Questions on a minibinder for PqqD: what each side chain does at the interface

The target is coenzyme PQQ synthesis protein D (PqqD) from Eubacteriales, a small protein that takes part in making the redox cofactor PQQ; the sequence shown may be one domain of it: MKRKEGFVSHTIGDKNYIVAVGDKSEQYNCVITCNGTAFYLWEILKEDCSEEQLVDALLKEYEVSEEQAQKGVANTLDILRKNHLLDE
The binder is a minibinder of 89 residues, and this is the starting design: SKEELLEFYYSVMKNPRLRRIGDRLIELLKEGKSPEEALKIADEEFGEPEGIKVIPLGEDEEEDEESLISAVVLKAFIAAHIALEALNQ

Here is the predicted structure of the unmutated complex.
């Protein structure tokens, strides 16, 4: 799975925002607001990866249990799927 | 990339309402308001509940100052901040 192309991120203070550019801006009239772990997953999703790879990345980067990492990844992917932001 | 950020900025400035909100936000930030203060002030002046979707991406969605800000103001804010950073370079 991989996130759709045509998005750019911008950081303001301690917050990360994601917005559509180019042709995607007509299809996606939205603002994506990210917490730190969700933005980290978003950046990994630039390239094709598996759900397991995303879980492993959280376990290496953050002090979380495997259950917490699995839930965080699943919730993030569910939001991305519901909003048509993933290519699977 | 910087080119993509500027592309977003110009797309926002094509909309007269977003441009007006963005210009107000630039003014507030230049006065030294924090991002949080500038957002609250602009939302009180221009905020509307609908029009642009906000997608919160995260597992622990707590009540957040930005979840209370209208999406139209938030979009204009991002464009305004991009413009201010471009001018400082």
């Amino acid at each position: 799975m991989k996130r759709k192309e045509g998005f750019v991120s911008h950081t303001i203070g301690d917050k990360n925002y994601i917005v559509a550019v180019g042709d995607k801006s007509e299809q996606y009239n939205c603002v994506i607001t990210c917490n730190g772990t969700a933005f980290y997953l978003w950046e990994i999703l630039k390239e094709d990866c598996s759900e397991e790879q995303l879980v492993d990345a959280l376990l290496k980067e953050y002090e979380v249990s495997e259950e917490q990492a699995q839930k965080g990844v699943a919730n993030t992917l569910d939001i991305l799927r519901k909003n048509h932001l993933l290519d699977e | 990339s910087k080119e993509e950020l500027l592309e977003f900025y110009y797309s926002v400035m094509k909309n007269p309402r977003l441009r007006r909100i963005g210009d107000r936000l630039i003014e507030l930030l230049k006065e030294g308001k924090s991002p949080e203060e500038a957002l609250k002030i602009a939302d009180e002046e221009f905020g509307e509940p609908e029009g642009i979707k906000v997608i919160p991406l995260g597992e622990d969605e707590e009540e957040d100052e930005e979840s209370l800000i209208s999406a139209v103001v938030l979009k204009a804010f991002i464009a305004a901040h991009i413009a201010l950073e471009a001018l400082n370079q």

The site on the target is built mainly from two strand regions. One runs from Phe7 to Ile12 and on through Lys15, Tyr17 and Val19; the other spans Val31 to Cys34. Around them lie loop residues such as Val21, Gly22, Asn29 and Cys30, and helix residues such as Ala38, Thr76, Ile79, Leu80 and Asn83. The surface is largely greasy, with a few polar points, notably His10, Lys15 and Asn83.

The binder meets it in three places. Its first helix sets Glu4, Leu5 and Phe8 against the target's Val8, His10 and Val19. A short strand, with Ile55 and Leu57, pairs backbone to backbone with the target's Val31, Thr33 and Asn35. Its last helix lays Leu74, Lys75, Phe77, Ile78, His81 and Ile82 over the target's His10, Ile12, Tyr17 and Val31. Everything here, structures and verdicts alike, is computed: binding was judged from modelled complexes, not measured.

Ile82, on the binder's last helix, rests against the target's His10. What happens with Ile82→Met, which trades a compact, branched side chain for a long, flexible one? The modelled interface deteriorates sharply, so the parent sequence stays as it is. Met82 finds no steady partner on the target, and nearby Leu5 loses His10, Lys75 its hydrogen bond to Asn29, and Ile78 its contact with Val31. A likely reason is that the floppier side chain holds its place less well.

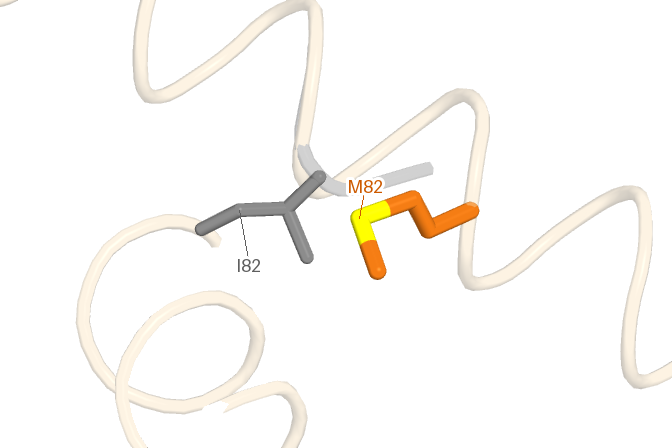
Close-up of Ile82→Met, old side chain gray and new one orange, with the old binder laid onto the new pose; no target residue, which would be blue, is close enough to be drawn. The close-ups each come from a single predicted structure, whose polar contacts are dashed; the discussion ignores those that don't recur across predictions.

Phe8 sits on the binder's first helix, against the target's Val19. Does Phe8→Ile, a smaller greasy side chain without the ring, serve as well? No: this variant is expected to be a weaker binder, and it is not kept. Ile8 touches the target's Val8 and Val21 instead of Val19. Elsewhere, Leu5 loses Val8, Glu7 its hydrogen bond to the backbone of Gly22, and Glu66 its salt bridge with Lys15. The smaller side chain probably fills this edge less well than the aromatic ring.

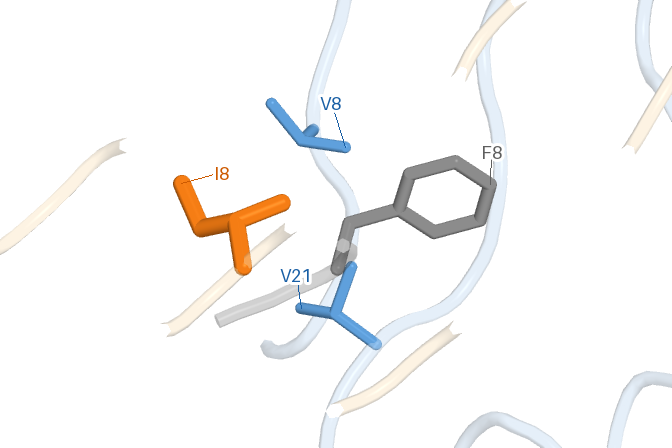
Close-up of Phe8→Ile, with the old binder laid onto the new pose and the target's Val8 and Val21 drawn.

Back at position 82, could an aromatic side chain suit the target's His10? The swap is Ile82→Tyr. The computed result is far worse, and the parent sequence again stands. The model does not settle on a trustworthy arrangement for this complex, so there are no new contacts to interpret. Tyrosine's bulk may be too much for a spot where isoleucine fits, though that is only an inference.

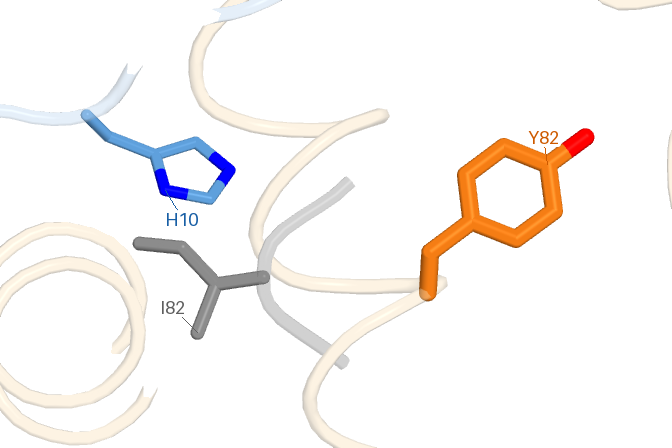
Close-up of Ile82→Tyr, with the variant laid onto the earlier design's pose and the target's His10 drawn.

Leu57, on the binder's strand, reaches Ile32, Cys34, Ala38, Thr76, Ile79 and Leu80 of the target, while its backbone bonds to Thr33 and Asn35. How much does the shape of this side chain matter if Leu57→Ile keeps it greasy? Very little: the prediction is about level, and the parent sequence is retained. Ile57 keeps both backbone bonds and every side-chain contact except Leu80, though Glu66 loses its salt bridge with Lys15. The two side chains are equally oily and similar in size, which probably explains the tie.

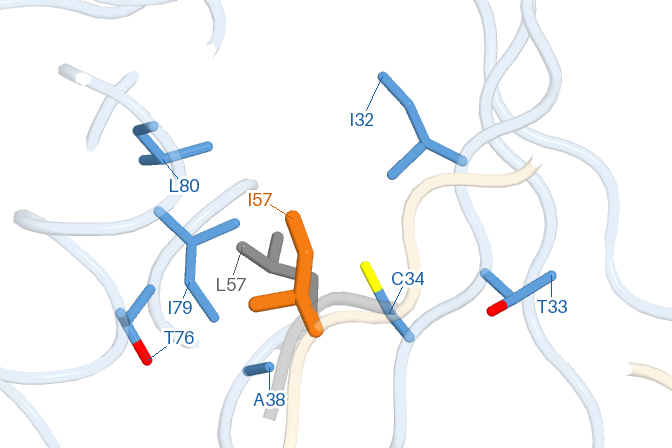
Close-up of Leu57→Ile, with the target's Ile32, Thr33, Cys34, Ala38, Thr76, Ile79 and Leu80 drawn.

Near the end of the last helix, Glu85 only grazes the target's His10 and Thr11. Would Glu85→Leu, an exchange of charge for grease, change anything? The modelled interface neither gains nor loses noticeably, and the swap is not adopted. Leu85 just brushes His10. A residue with so little contact probably has little influence, whatever its chemistry.

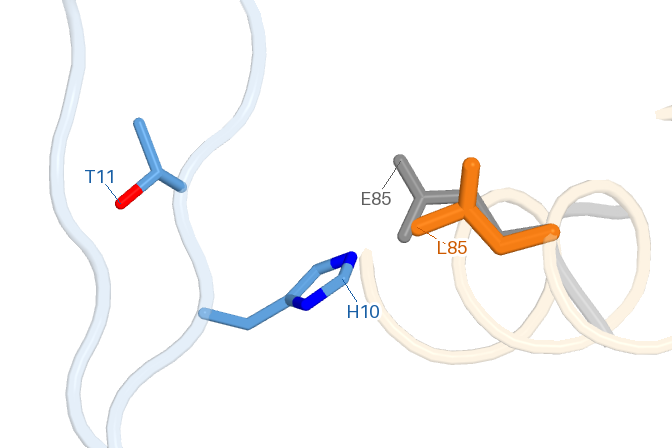
Close-up of Glu85→Leu, with the target's His10 and Thr11 drawn.

What if position 57 becomes small and polar, through Leu57→Ser? The modelled interface deteriorates, and the parent sequence is unchanged. Ser57 touches only Asn35, giving up the greasy contacts and its own backbone bonds to Thr33 and Asn35. The strand loosens nearby too: Lys53 loses its backbone bond with Asn29, and Ile55 its backbone bond with Val31 and its contact with Asn83. A short, polar side chain probably cannot replace the oily one in this greasy pocket.

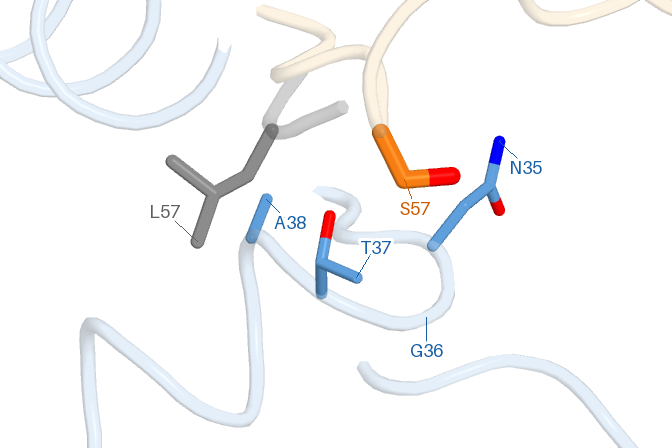
Close-up of Leu57→Ser, with the old binder laid onto the new pose and the target's Asn35, Gly36, Thr37 and Ala38 drawn.

Asp64 lies in a binder loop, at the margin of the target's Lys15. Does a longer acid, Asp64→Glu, reach that lysine better? The variant comes out about even with the parent sequence, which is kept. Glu64 makes no steady contact. Its neighbour Glu63 gains a hydrogen bond to the backbone of Asn35, while Glu66 loses its salt bridge with Lys15. One polar contact gained against one lost may account for the balance.

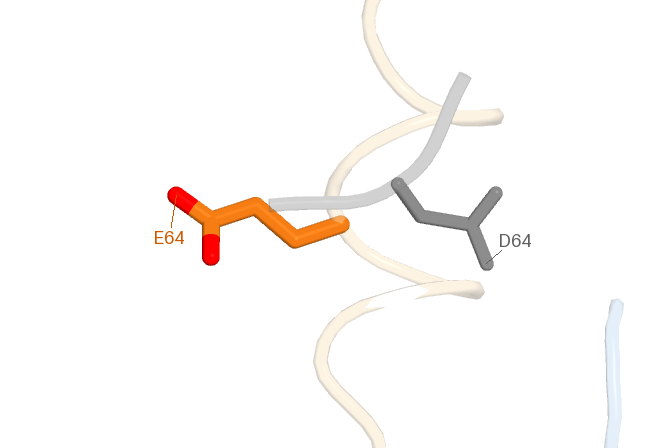
Close-up of Asp64→Glu, with the old binder laid onto the new pose; no target residue is close enough to be drawn.

His81, on the last helix, hydrogen-bonds to the target's His10 and leans on Ile12. Is grease alone enough here, as in His81→Leu? It is not: weaker binding is predicted, and the swap is dropped. Leu81 still touches both residues but cannot form the hydrogen bond. Glu85 picks up a bond to His10, yet Leu5, Ile78 and Ile82 all lose their contact with it. Losing a polar partner for His10 is the likeliest cost.

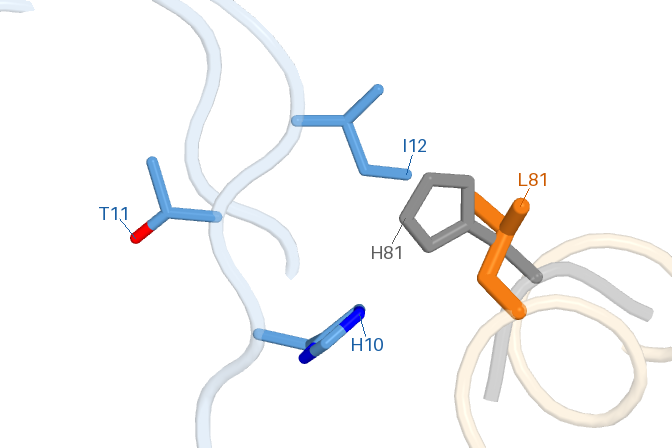
Close-up of His81→Leu, with the target's His10, Thr11 and Ile12 drawn.

Pro56 sits in the binder's strand, between the two residues that pair with the target, and hardly meets Thr33 and Ile79. What does Pro56→Lys do? The modelled interface improves, and Lys56 joins the parent sequence. The contacts do not show why. Lys56 meets the target as lightly as proline did, and Leu57 even loses Ala38 and Thr76.

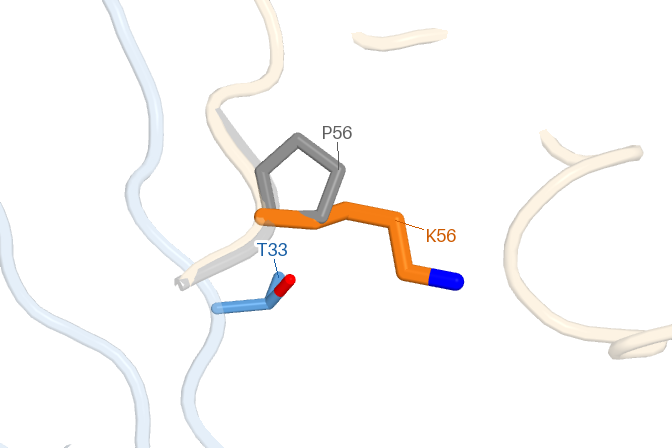
Close-up of Pro56→Lys, with the target's Thr33 drawn.

In the loop leading into that strand, Ile52 presses on the target's Asn29 and Cys30. Should this side chain be cut down, by Ile52→Ala? The prediction says yes: the variant is expected to be a stronger binder, and Ala52 is carried forward. It keeps Asn29 but gives up Cys30, while Leu74 loses Tyr17 and Ile78 loses Val31. Fewer contacts cannot explain a gain; perhaps the smaller side chain relieves crowding in the loop.

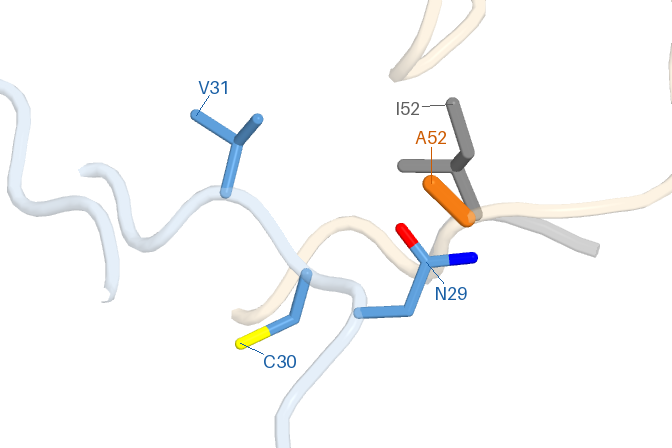
Close-up of Ile52→Ala, with the target's Asn29, Cys30 and Val31 drawn.

Leu74, on the last helix, now rests on the target's Val31 alone. Can a long, charged side chain stand in for it, as in Leu74→Lys? It can, with no clear change in the prediction, and leucine is retained. Lys74 lies along Val31 and Thr33, and Glu66 gains a contact with Lys15. Lysine's long carbon chain can still cover a greasy neighbour, which may be why little is lost.

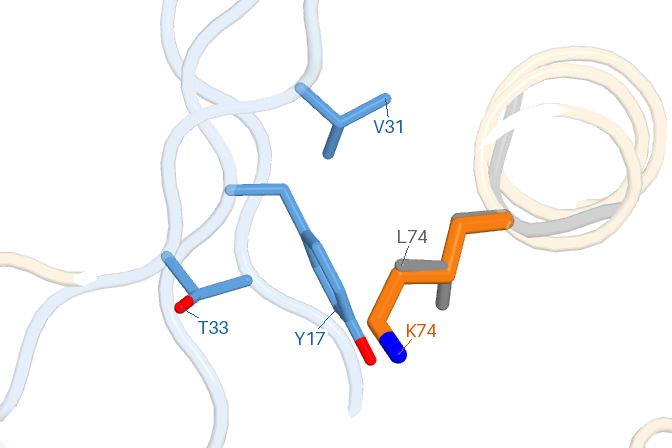
Close-up of Leu74→Lys, with the target's Tyr17, Val31 and Thr33 drawn.

Glu66, in a loop, forms a salt bridge with the target's Lys15 and both hydrogen-bonds to and packs against Tyr17. How much is its charge worth, if Glu66→Gln removes it and keeps the length? Not much, by this model: the variant is roughly equal, and the parent sequence remains. Gln66 only skims Lys15, and the Tyr17 contacts go. The salt bridge is probably exposed enough to contribute little.

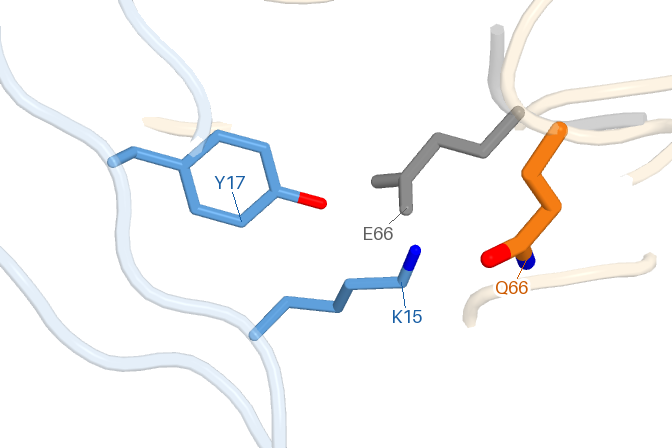
Close-up of Glu66→Gln, with the target's Lys15 and Tyr17 drawn.

Lys53 bonds through its backbone to the target's Asn29 and Val31, and through its side chain to Asn83. Would grease do better, with Lys53→Leu? The modelled interface deteriorates, so lysine stays. Both backbone bonds survive, but the bond to Asn83 disappears, as does Glu66's salt bridge with Lys15. Leucine offers Asn83 no polar partner and finds no new contact in return, a plausible reason for the drop.

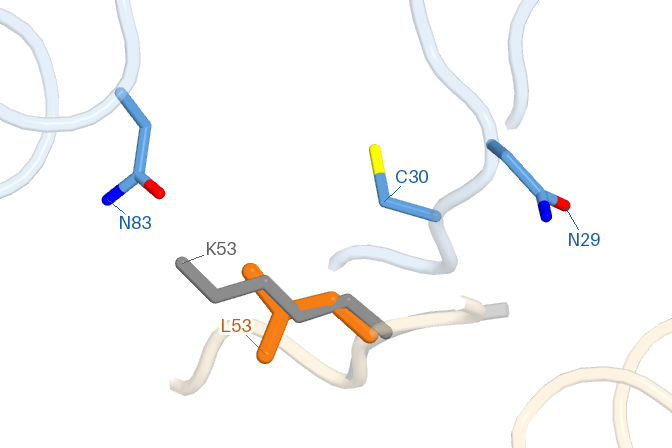
Close-up of Lys53→Leu, with the target's Asn29, Cys30 and Asn83 drawn.

And if position 66 is made shorter as well as uncharged, by Glu66→Asn? Again the prediction barely moves, and glutamate is kept. Asn66 has no steady contact with the target, so the links to Lys15 and Tyr17 are all gone. As with glutamine, the modelled interface seems not to depend on them.

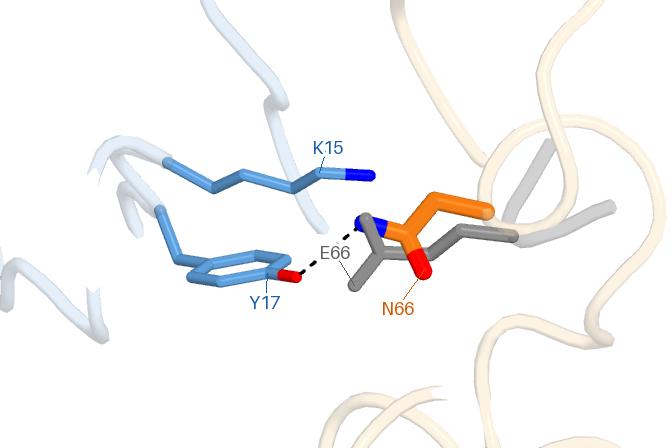
Close-up of Glu66→Asn, with the target's Lys15 and Tyr17 drawn.

What does proline do at position 53, where Lys53→Pro also gives up the side-chain bond to Asn83? The modelled interface improves, and Pro53 enters the parent sequence. It packs on Cys30 and keeps the backbone bond with Val31, though not the one with Asn29. Lys75 now bonds to Asn29's backbone rather than its side chain. The bond to Asn83 is evidently not essential; proline's rigidity may help hold the loop in shape, something leucine could not offer.

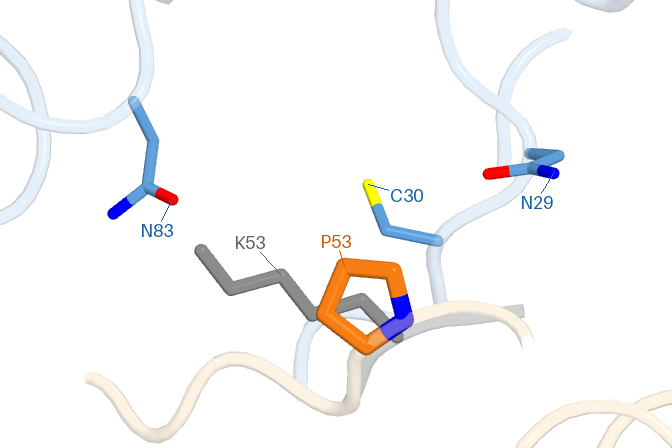
Close-up of Lys53→Pro, with the target's Asn29, Cys30 and Asn83 drawn.

Arg19, on the second helix, has no steady contact with the target. Does Arg19→Lys, one positive charge for another, matter? Hardly: the outcome is about the same, and arginine stays. Lys19 does not touch the target either, although Lys75 gains a contact with Asn29. A like-for-like swap away from the interface would be expected to do little.

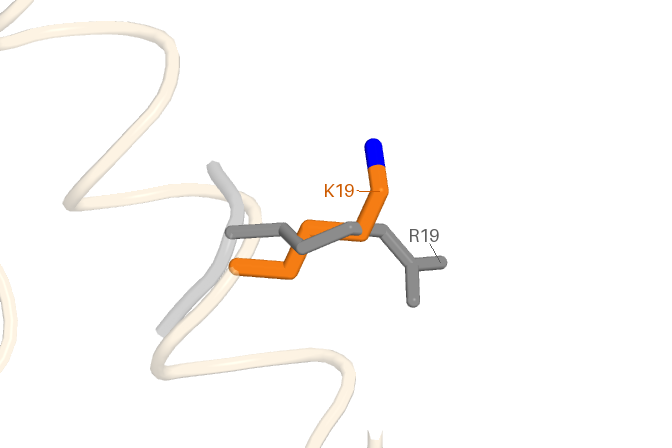
Close-up of Arg19→Lys; no target residue is close enough to be drawn.

The best design overall is therefore the start with Ile52→Ala/Lys53→Pro/Pro56→Lys, predicted to be a far stronger binder than the starting design: SKEELLEFYYSVMKNPRLRRIGDRLIELLKEGKSPEEALKIADEEFGEPEGAPVIKLGEDEEEDEESLISAVVLKAFIAAHIALEALNQ

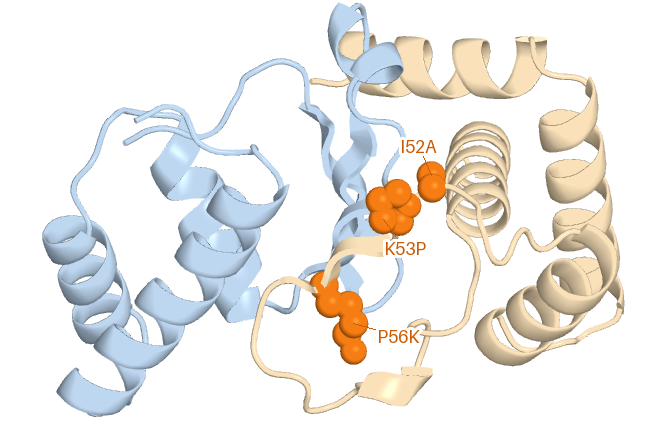
The whole final complex, with the target pale blue, the binder pale orange, and the side chains that differ from the start shown as orange spheres.

What does this target want from a binder? The predictions favor a strand that pairs with the target's Val31 to Asn35 and carries a large, oily side chain at position 57: leucine and isoleucine do equally well, serine does not. On the last helix they favor isoleucine at 82, where methionine and tyrosine both fare far worse, and histidine at 81, which gives His10 a polar partner that leucine cannot. On the first helix, phenylalanine at 8 is preferred to isoleucine.

In the loop and strand around Asn29 and Cys30, they favor a small alanine at 52, a proline rather than lysine or leucine at 53, and a lysine rather than proline at 56, though the contacts leave the reasons for 52 and 56 open. Position 74 accepts leucine or lysine. Charge at 66 facing Lys15 looks optional, and the swaps tried at 19, 64 and 85 make little difference. The things to avoid are a polar stub in the greasy pocket, a floppy or bulky side chain against His10, and the assumption that more contacts always mean a better predicted binder.